# Shaping a minibinder for a STAS domain

The site on this Enterobacterales STAS domain-containing protein mixes aliphatic and aromatic side chains with polar and charged ones. A binder has to cover the nonpolar surface without stripping water from polar groups and leaving them unpaired. The structures and binding effects described here are computed, not measured, and may be mistaken.

Target sequence: MSASLRFEKKGDTLFFQGSLDRETLLPAWQQRKTLLADINSIDISALDHIDSTGLALFVHYKAQVEAENRPLKIIGVSERFQTLITLYDLDNIMNIA

Starting minibinder, 63 residues: NEVLRIVARLLREFARGGFSESEKEIVFAMLSTVLRMKARSRGYSDAEIEDMVRQLRAFVEAQ

A model of the two together, with the target as the first chain:
Amino acid sequence: MSASLRFEKKGDTLFFQGSLDRETLLPAWQQRKTLLADINSIDISALDHIDSTGLALFVHYKAQVEAENRPLKIIGVSERFQTLITLYDLDNIMNIA
Amino acid sequence: NEVLRIVARLLREFARGGFSESEKEIVFAMLSTVLRMKARSRGYSDAEIEDMVRQLRAFVEAQ
């Protein structure tokens, strides 16, 4: 069973809310080109749930924006998300702190 | 190879319940990005990275 995922761009920040997992990620993947245009930050403080598929999605987002010579910050990181980053040895790639 | 081990672990999490063919392409795209970034940070050559990406594709297709 999946909950819902919501996301919207406000200014230069992309906001996520709800649950991000394998069952909810598809719209965020399909729209990645539009969502990632002209942003500098992703705010995930309103995510209630994230799993390893969500982590992989955000790694991909970060790589896509950085390939355009733009930094991308992920803000509002939960203990759960930090635990996933550490579990998969992605601290250096994600640069959250 | 530690990079492939990390990525394979992520794949097993994604693969619970099986994949459709369209899901396999999405998973491969995301995981190859993780693999490339991690392998580059560890100093692997481009040739080594592409070999790892080929192995990842085979592993995804086997799911």
């Amino acid at each position: 069973m999946s909950a819902s995922l919501r996301f919207e761009k406000k200014g230069d920040t992309l906001f996520f809310q709800g649950s991000l997992d394998r069952e909810t990620l598809l719209p965020a993947w399909q729209q990645r080109k539009t969502l990632l245009a002209d942003i500098n930050s992703i705010d995930i403080s309103a995510l209630d749930h994230i799993d390893s598929t969500g982590l992989a999605l955000f790694v991909h987002y970060k790589a896509q924006v950085e390939a355009e010579n733009r930094p991308l910050k992920i803000i509002g990181v939960s203990e759960r998300f930090q635990t996933l980053i550490t579990l998969y040895d992605l601290d250096n790639i994600m640069n959250i702190a | 190879n530690e990079v492939l081990r990390i990525v394979a672990r992520l794949l097993r999490e994604f693969a619970r319940g099986g994949f459709s063919e369209s899901e396999k392409e999405i998973v491969f795209a995301m995981l190859s990005t993780v693999l490339r970034m991690k392998a580059r940070s560890r100093g692997y050559s481009d040739a080594e990275i592409e070999d790892m990406v080929r192995q990842l594709r085979a592993f995804v297709e086997a799911q």

The binder meets the site with two helices and the loop between them. Each mutant is made from the current lead, initially the starting design, and compared with it.

## Helix 2 and the target surface beneath it

M30V is predicted to hurt binding. The binder's Met30 reaches target Leu25, Trp29, Ala56 and Leu57, whereas valine keeps only Trp29 and Ala56. Binder Phe14 also loses target Ser52. The shorter side chain probably cannot span this nonpolar patch.

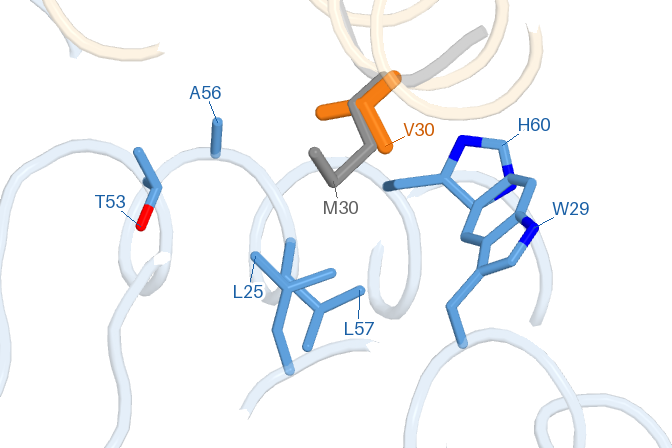
M30V, with the old side chain gray, the new one orange, and target residues including Leu25, Trp29, Ala56 and Leu57 blue. Each close-up shows one of several predicted models, with close polar atoms joined by dashes; the text goes by what most predictions agree on, which may be fewer bonds.

The K38H mutant is expected to keep the affinity of the current lead. Binder Lys38 forms a salt bridge with target Asp89 and hydrogen-bonds to its backbone. Histidine bonds to the target's Tyr88 backbone instead and adds contact with Leu90, perhaps an even trade. Lysine stays.

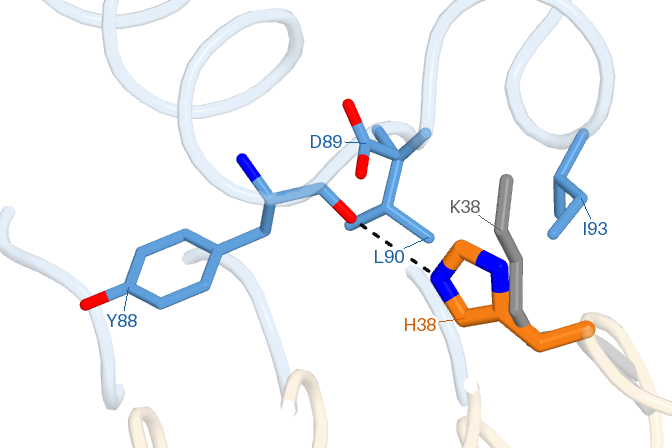
K38H beside target Tyr88, Asp89, Leu90 and Ile93.

## Around target Tyr88 and Asp89

In predicted binding, I6V/R42Q puts the binder on par with the current lead. Valine rests against target Tyr88 as isoleucine does, while glutamine gives up the salt bridge to target Asp89. That bridge appears dispensable, but neither edit is kept.

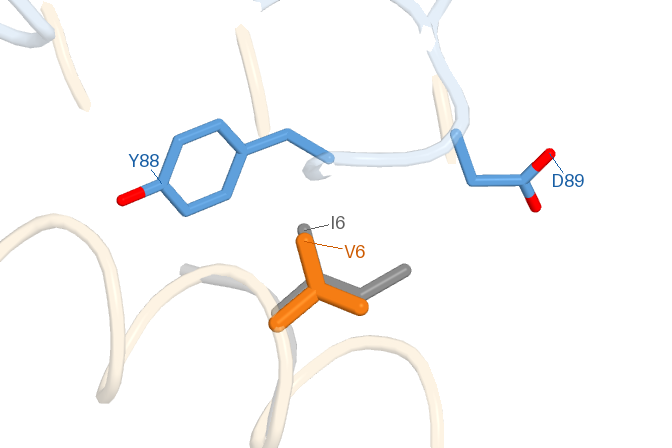
I6V near target Tyr88 and Asp89.

When modelled, R9N/E23A neither helps nor hurts binding. Binder Arg9 lies against target Leu87 and Tyr88, whereas asparagine only grazes Tyr88. Target Arg22 loses its salt bridge with binder Glu23 and its contact with binder Phe19. New contacts may compensate: binder Ile6 meets target Asp89, and binder Lys38 hydrogen-bonds to target Asn92.

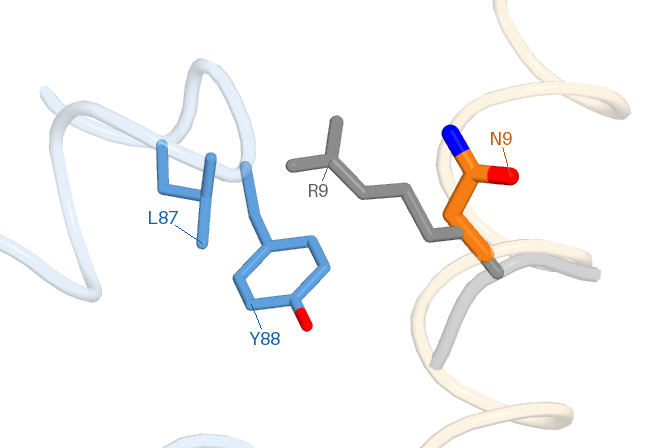
R9N beside target Leu87 and Tyr88.

The L10S/G18E mutant is predicted to lose affinity. Binder residue 10 still touches target Tyr88, and residue 18 keeps its backbone hydrogen bond to target Arg22, but the binder's Arg16 loses its own. Serine may bury less nonpolar surface, or replacing glycine may strain the loop; the two cannot be separated here.

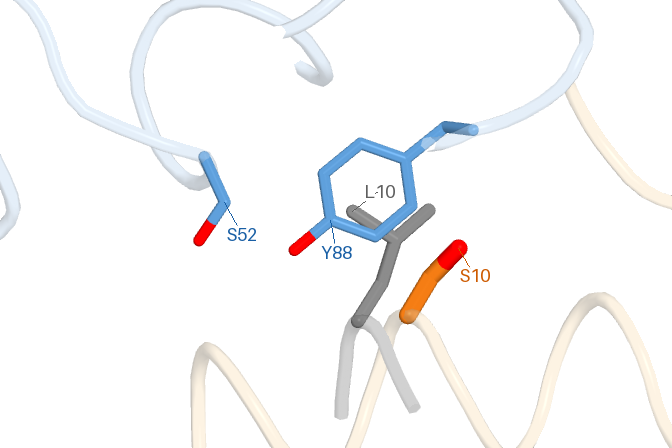
L10S with target Ser52 and Tyr88.

For binding the target, I6M/R42K is computed to be level with the current lead. Methionine takes over the contact with target Tyr88, and lysine hardly reaches Asp89, arginine's salt-bridge partner on the target. Binder position 6 seems to accept several nonpolar shapes.

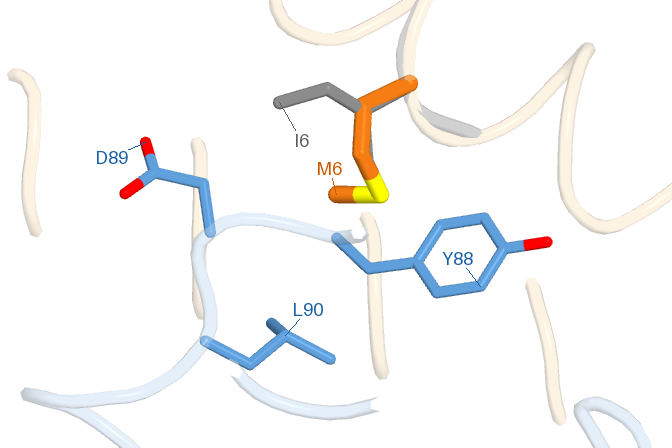
I6M near target Tyr88, Asp89 and Leu90.

## Helix 1 and the patch around target Ser52

Evaluation of L10F predicts no real change in binding. Binder Leu10 contacts only target Tyr88, while phenylalanine also reaches Ser52, Leu55, Ala56 and Leu90. The contacts do not explain why this wider coverage brings no gain, and leucine remains.

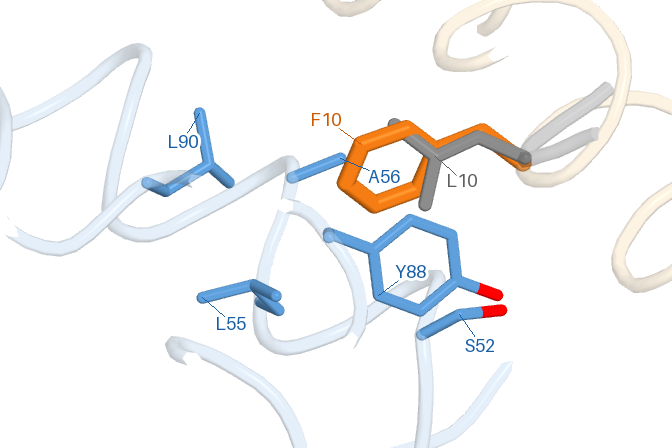
L10F among target Ser52, Leu55, Ala56, Tyr88 and Leu90.

The F14R mutant is expected to bind more weakly. Binder Phe14 covers target Ser52, Thr53 and Ala56. Arginine leaves them for a salt bridge with target Asp51, keeping the backbone bond to target Arg22. Although binder Leu10 gains target Ser52 and binder Glu13 bonds to target Tyr88, the new interactions apparently do not repay the lost packing.

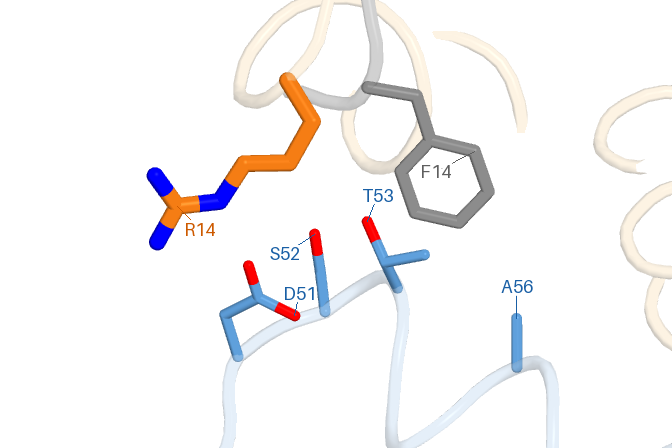
F14R with target Asp51, Ser52, Thr53 and Ala56.

In predicted affinity, F14I makes the binder far superior to the current lead. Isoleucine keeps the backbone bond to target Arg22 and the contacts with Ser52 and Thr53, but not Ala56. Elsewhere, binder Leu10 gains target Ser52, binder Val34 loses target Ala56, and binder Lys38 shifts its packing from target Asp89 to Leu90. A compact nonpolar side chain may let the helices seat better, though the contacts hardly account for so large a gain. F14I is carried forward.

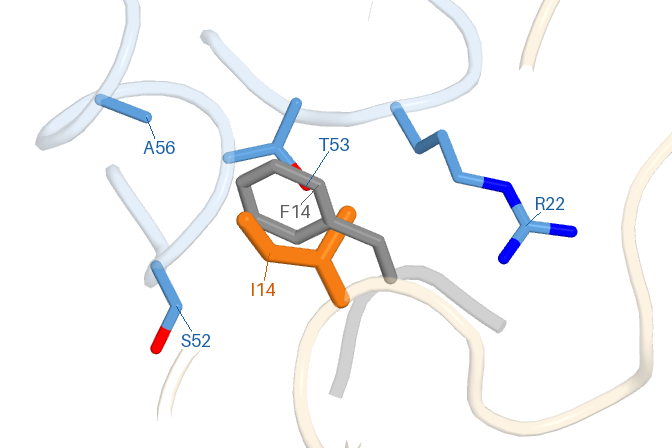
F14I beside target Arg22, Ser52, Thr53 and Ala56.

I14M/K38L is predicted neither to strengthen nor to weaken binding. Methionine keeps isoleucine's contacts and regains target Ala56. Leucine drops lysine's polar bonds to target Asp89 but stays against Leu90 and Ile93. Both edits may be neutral, or their effects may cancel; the current lead is unchanged.

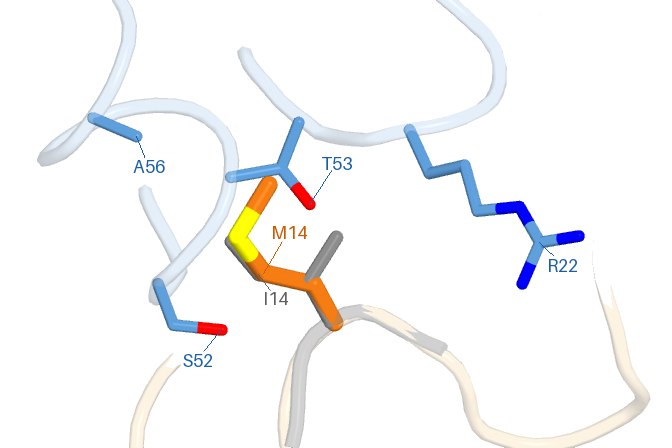
I14M beside target Arg22, Ser52, Thr53 and Ala56.

The E13D/E23P mutant is expected to lose affinity. Binder residue 13 exchanges contact with target Ser52 for a hydrogen bond to Tyr88, and proline removes the salt bridge to target Arg22. Binder Arg16 and Phe19 also let go of that arginine, while new contacts include a bond from binder Ser22 to its backbone. Since R9N/E23A tolerates losing the bridge, distortion by proline or the shorter aspartate is a likelier cause.

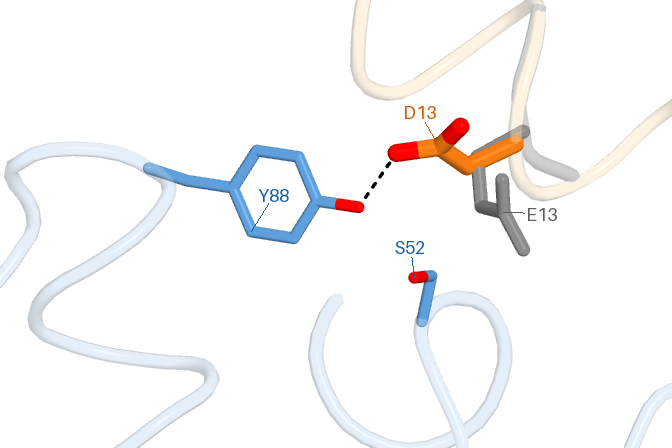
E13D with target Ser52 and Tyr88.

## The flanks at target Trp29 and Tyr88 to Ile93

In modelled binding, I26L/M37S leaves the binder far inferior to the current lead. Binder Leu26 keeps target Trp29 and adds Leu25. Binder Met37 spans target Ala63 and Ile93, whereas serine touches only Ile93. A small polar group on this nonpolar surface is a plausible cause, although this mutant alone cannot show it.

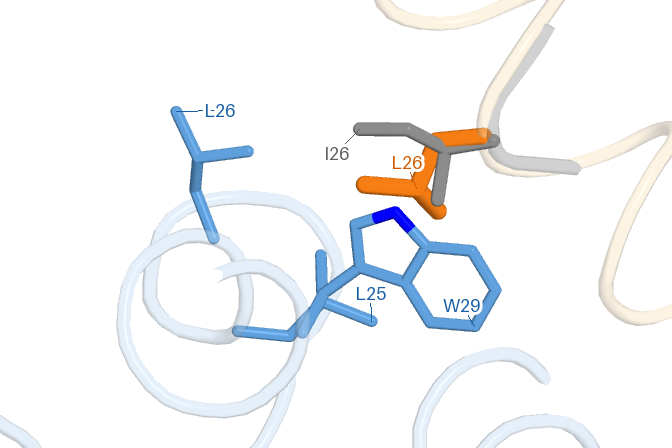
I26L near target Leu25, Leu26 and Trp29.

M37L/K38L is predicted to help binding. Binder Leu37 keeps target Ile93 but loses Ala63, and binder Leu38 sits against target Leu90 and Ile93 without lysine's bonds to Asp89. Leucine favors helices and is easier to remove from water than lysine, which may suit this hydrophobic patch. Both edits join the current lead, with the credit belonging to the pair.

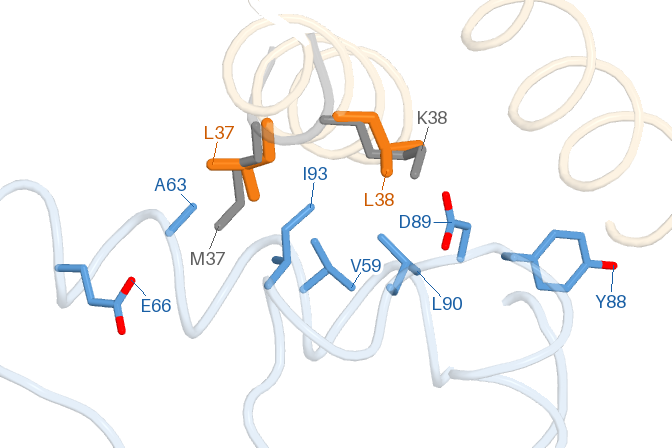
M37L/K38L with target residues including Ala63, Asp89, Leu90 and Ile93.

The I6Q/L10Y mutant is computed to lose affinity. Glutamine replaces packing against target Tyr88 with a hydrogen bond to its backbone. Tyrosine keeps leucine's contacts and bonds to the target backbone at Ser52 and Ala56. These bonds may not repay the cost of burying polar groups.

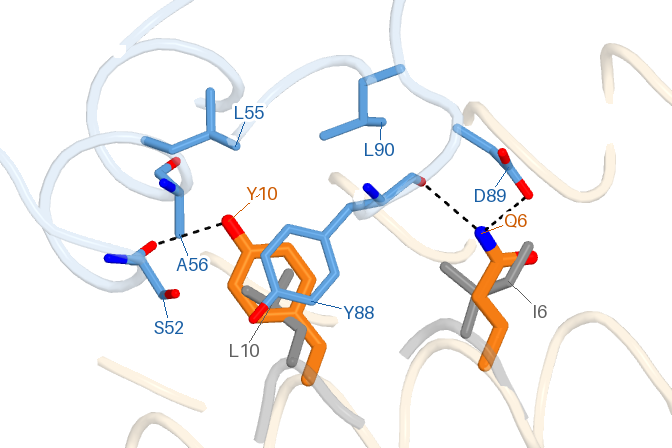
I6Q/L10Y with target residues including Ser52, Ala56 and Tyr88.

As a partner for the target, F19M/S41E is predicted to surpass the current lead. Binder Met19 only brushes target Arg22, where phenylalanine rests against it. Binder Ser41 has no lasting contact, but glutamate hydrogen-bonds to target Asn92, and binder Ile6 gains target Asp89. The new bond may contribute, though neither edit is tested alone. Both are carried forward.

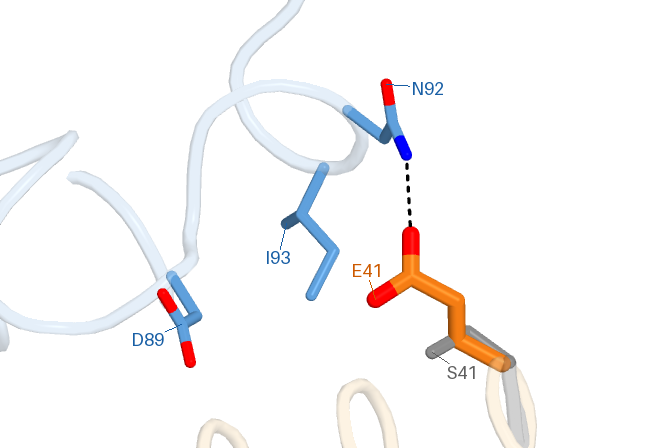
S41E near target Asp89, Asn92 and Ile93.

Evaluated alone, I26L neither helps nor hurts predicted binding and is not kept. Leucine again adds target Leu25 to the existing Trp29 contact. This points to M37S as the main source of the large loss in I26L/M37S, although the surrounding design now differs.

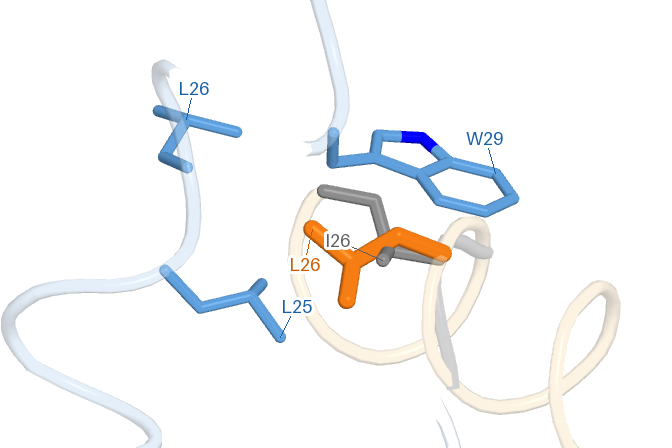
I26L beside target Leu25, Leu26 and Trp29.

## The whole interface

The best design carries F14I/F19M/M37L/K38L/S41E. It is predicted to bind far better than the start, and its interface is modelled with confidence.

Final sequence: NEVLRIVARLLREIARGGMSESEKEIVFAMLSTVLRLLARERGYSDAEIEDMVRQLRAFVEAQ

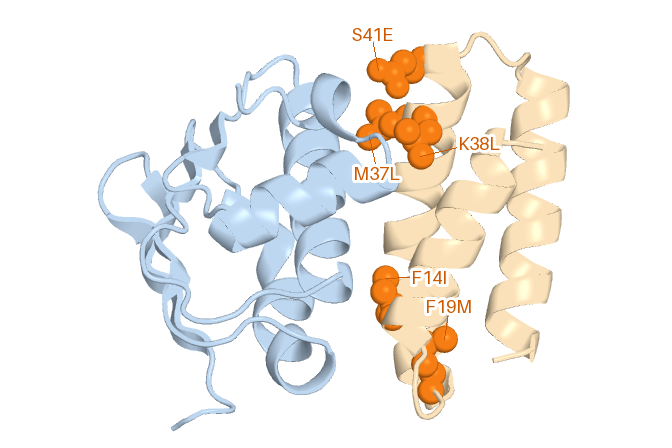
The final complex, with the target pale blue, the binder pale orange and side chains that differ from the start as orange spheres.

The predictions favor a nonpolar core in which fit matters more than size. On binder helix 1, that means isoleucine at 14 against target Ser52 and Thr53, and hydrophobic residues at 6 and 10 against target Tyr88. On helix 2, it means a long methionine at 30 reaching target Leu25 and Leu57, and leucines at 37 and 38 covering the target's Leu90 and Ile93 patch.

At the edges, the favored binder keeps backbone hydrogen bonds from positions 14, 16 and 18 to target Arg22, and combines Met19 with a Glu41 that reaches target Asn92. Individual salt bridges appear less important. The predictions argue against valine at binder position 30, arginine at 14 and probably serine at 37. On the weaker evidence of paired edits, they also discourage polar residues at 6 and 10, aspartate at 13, glutamate at 18 and proline at 23.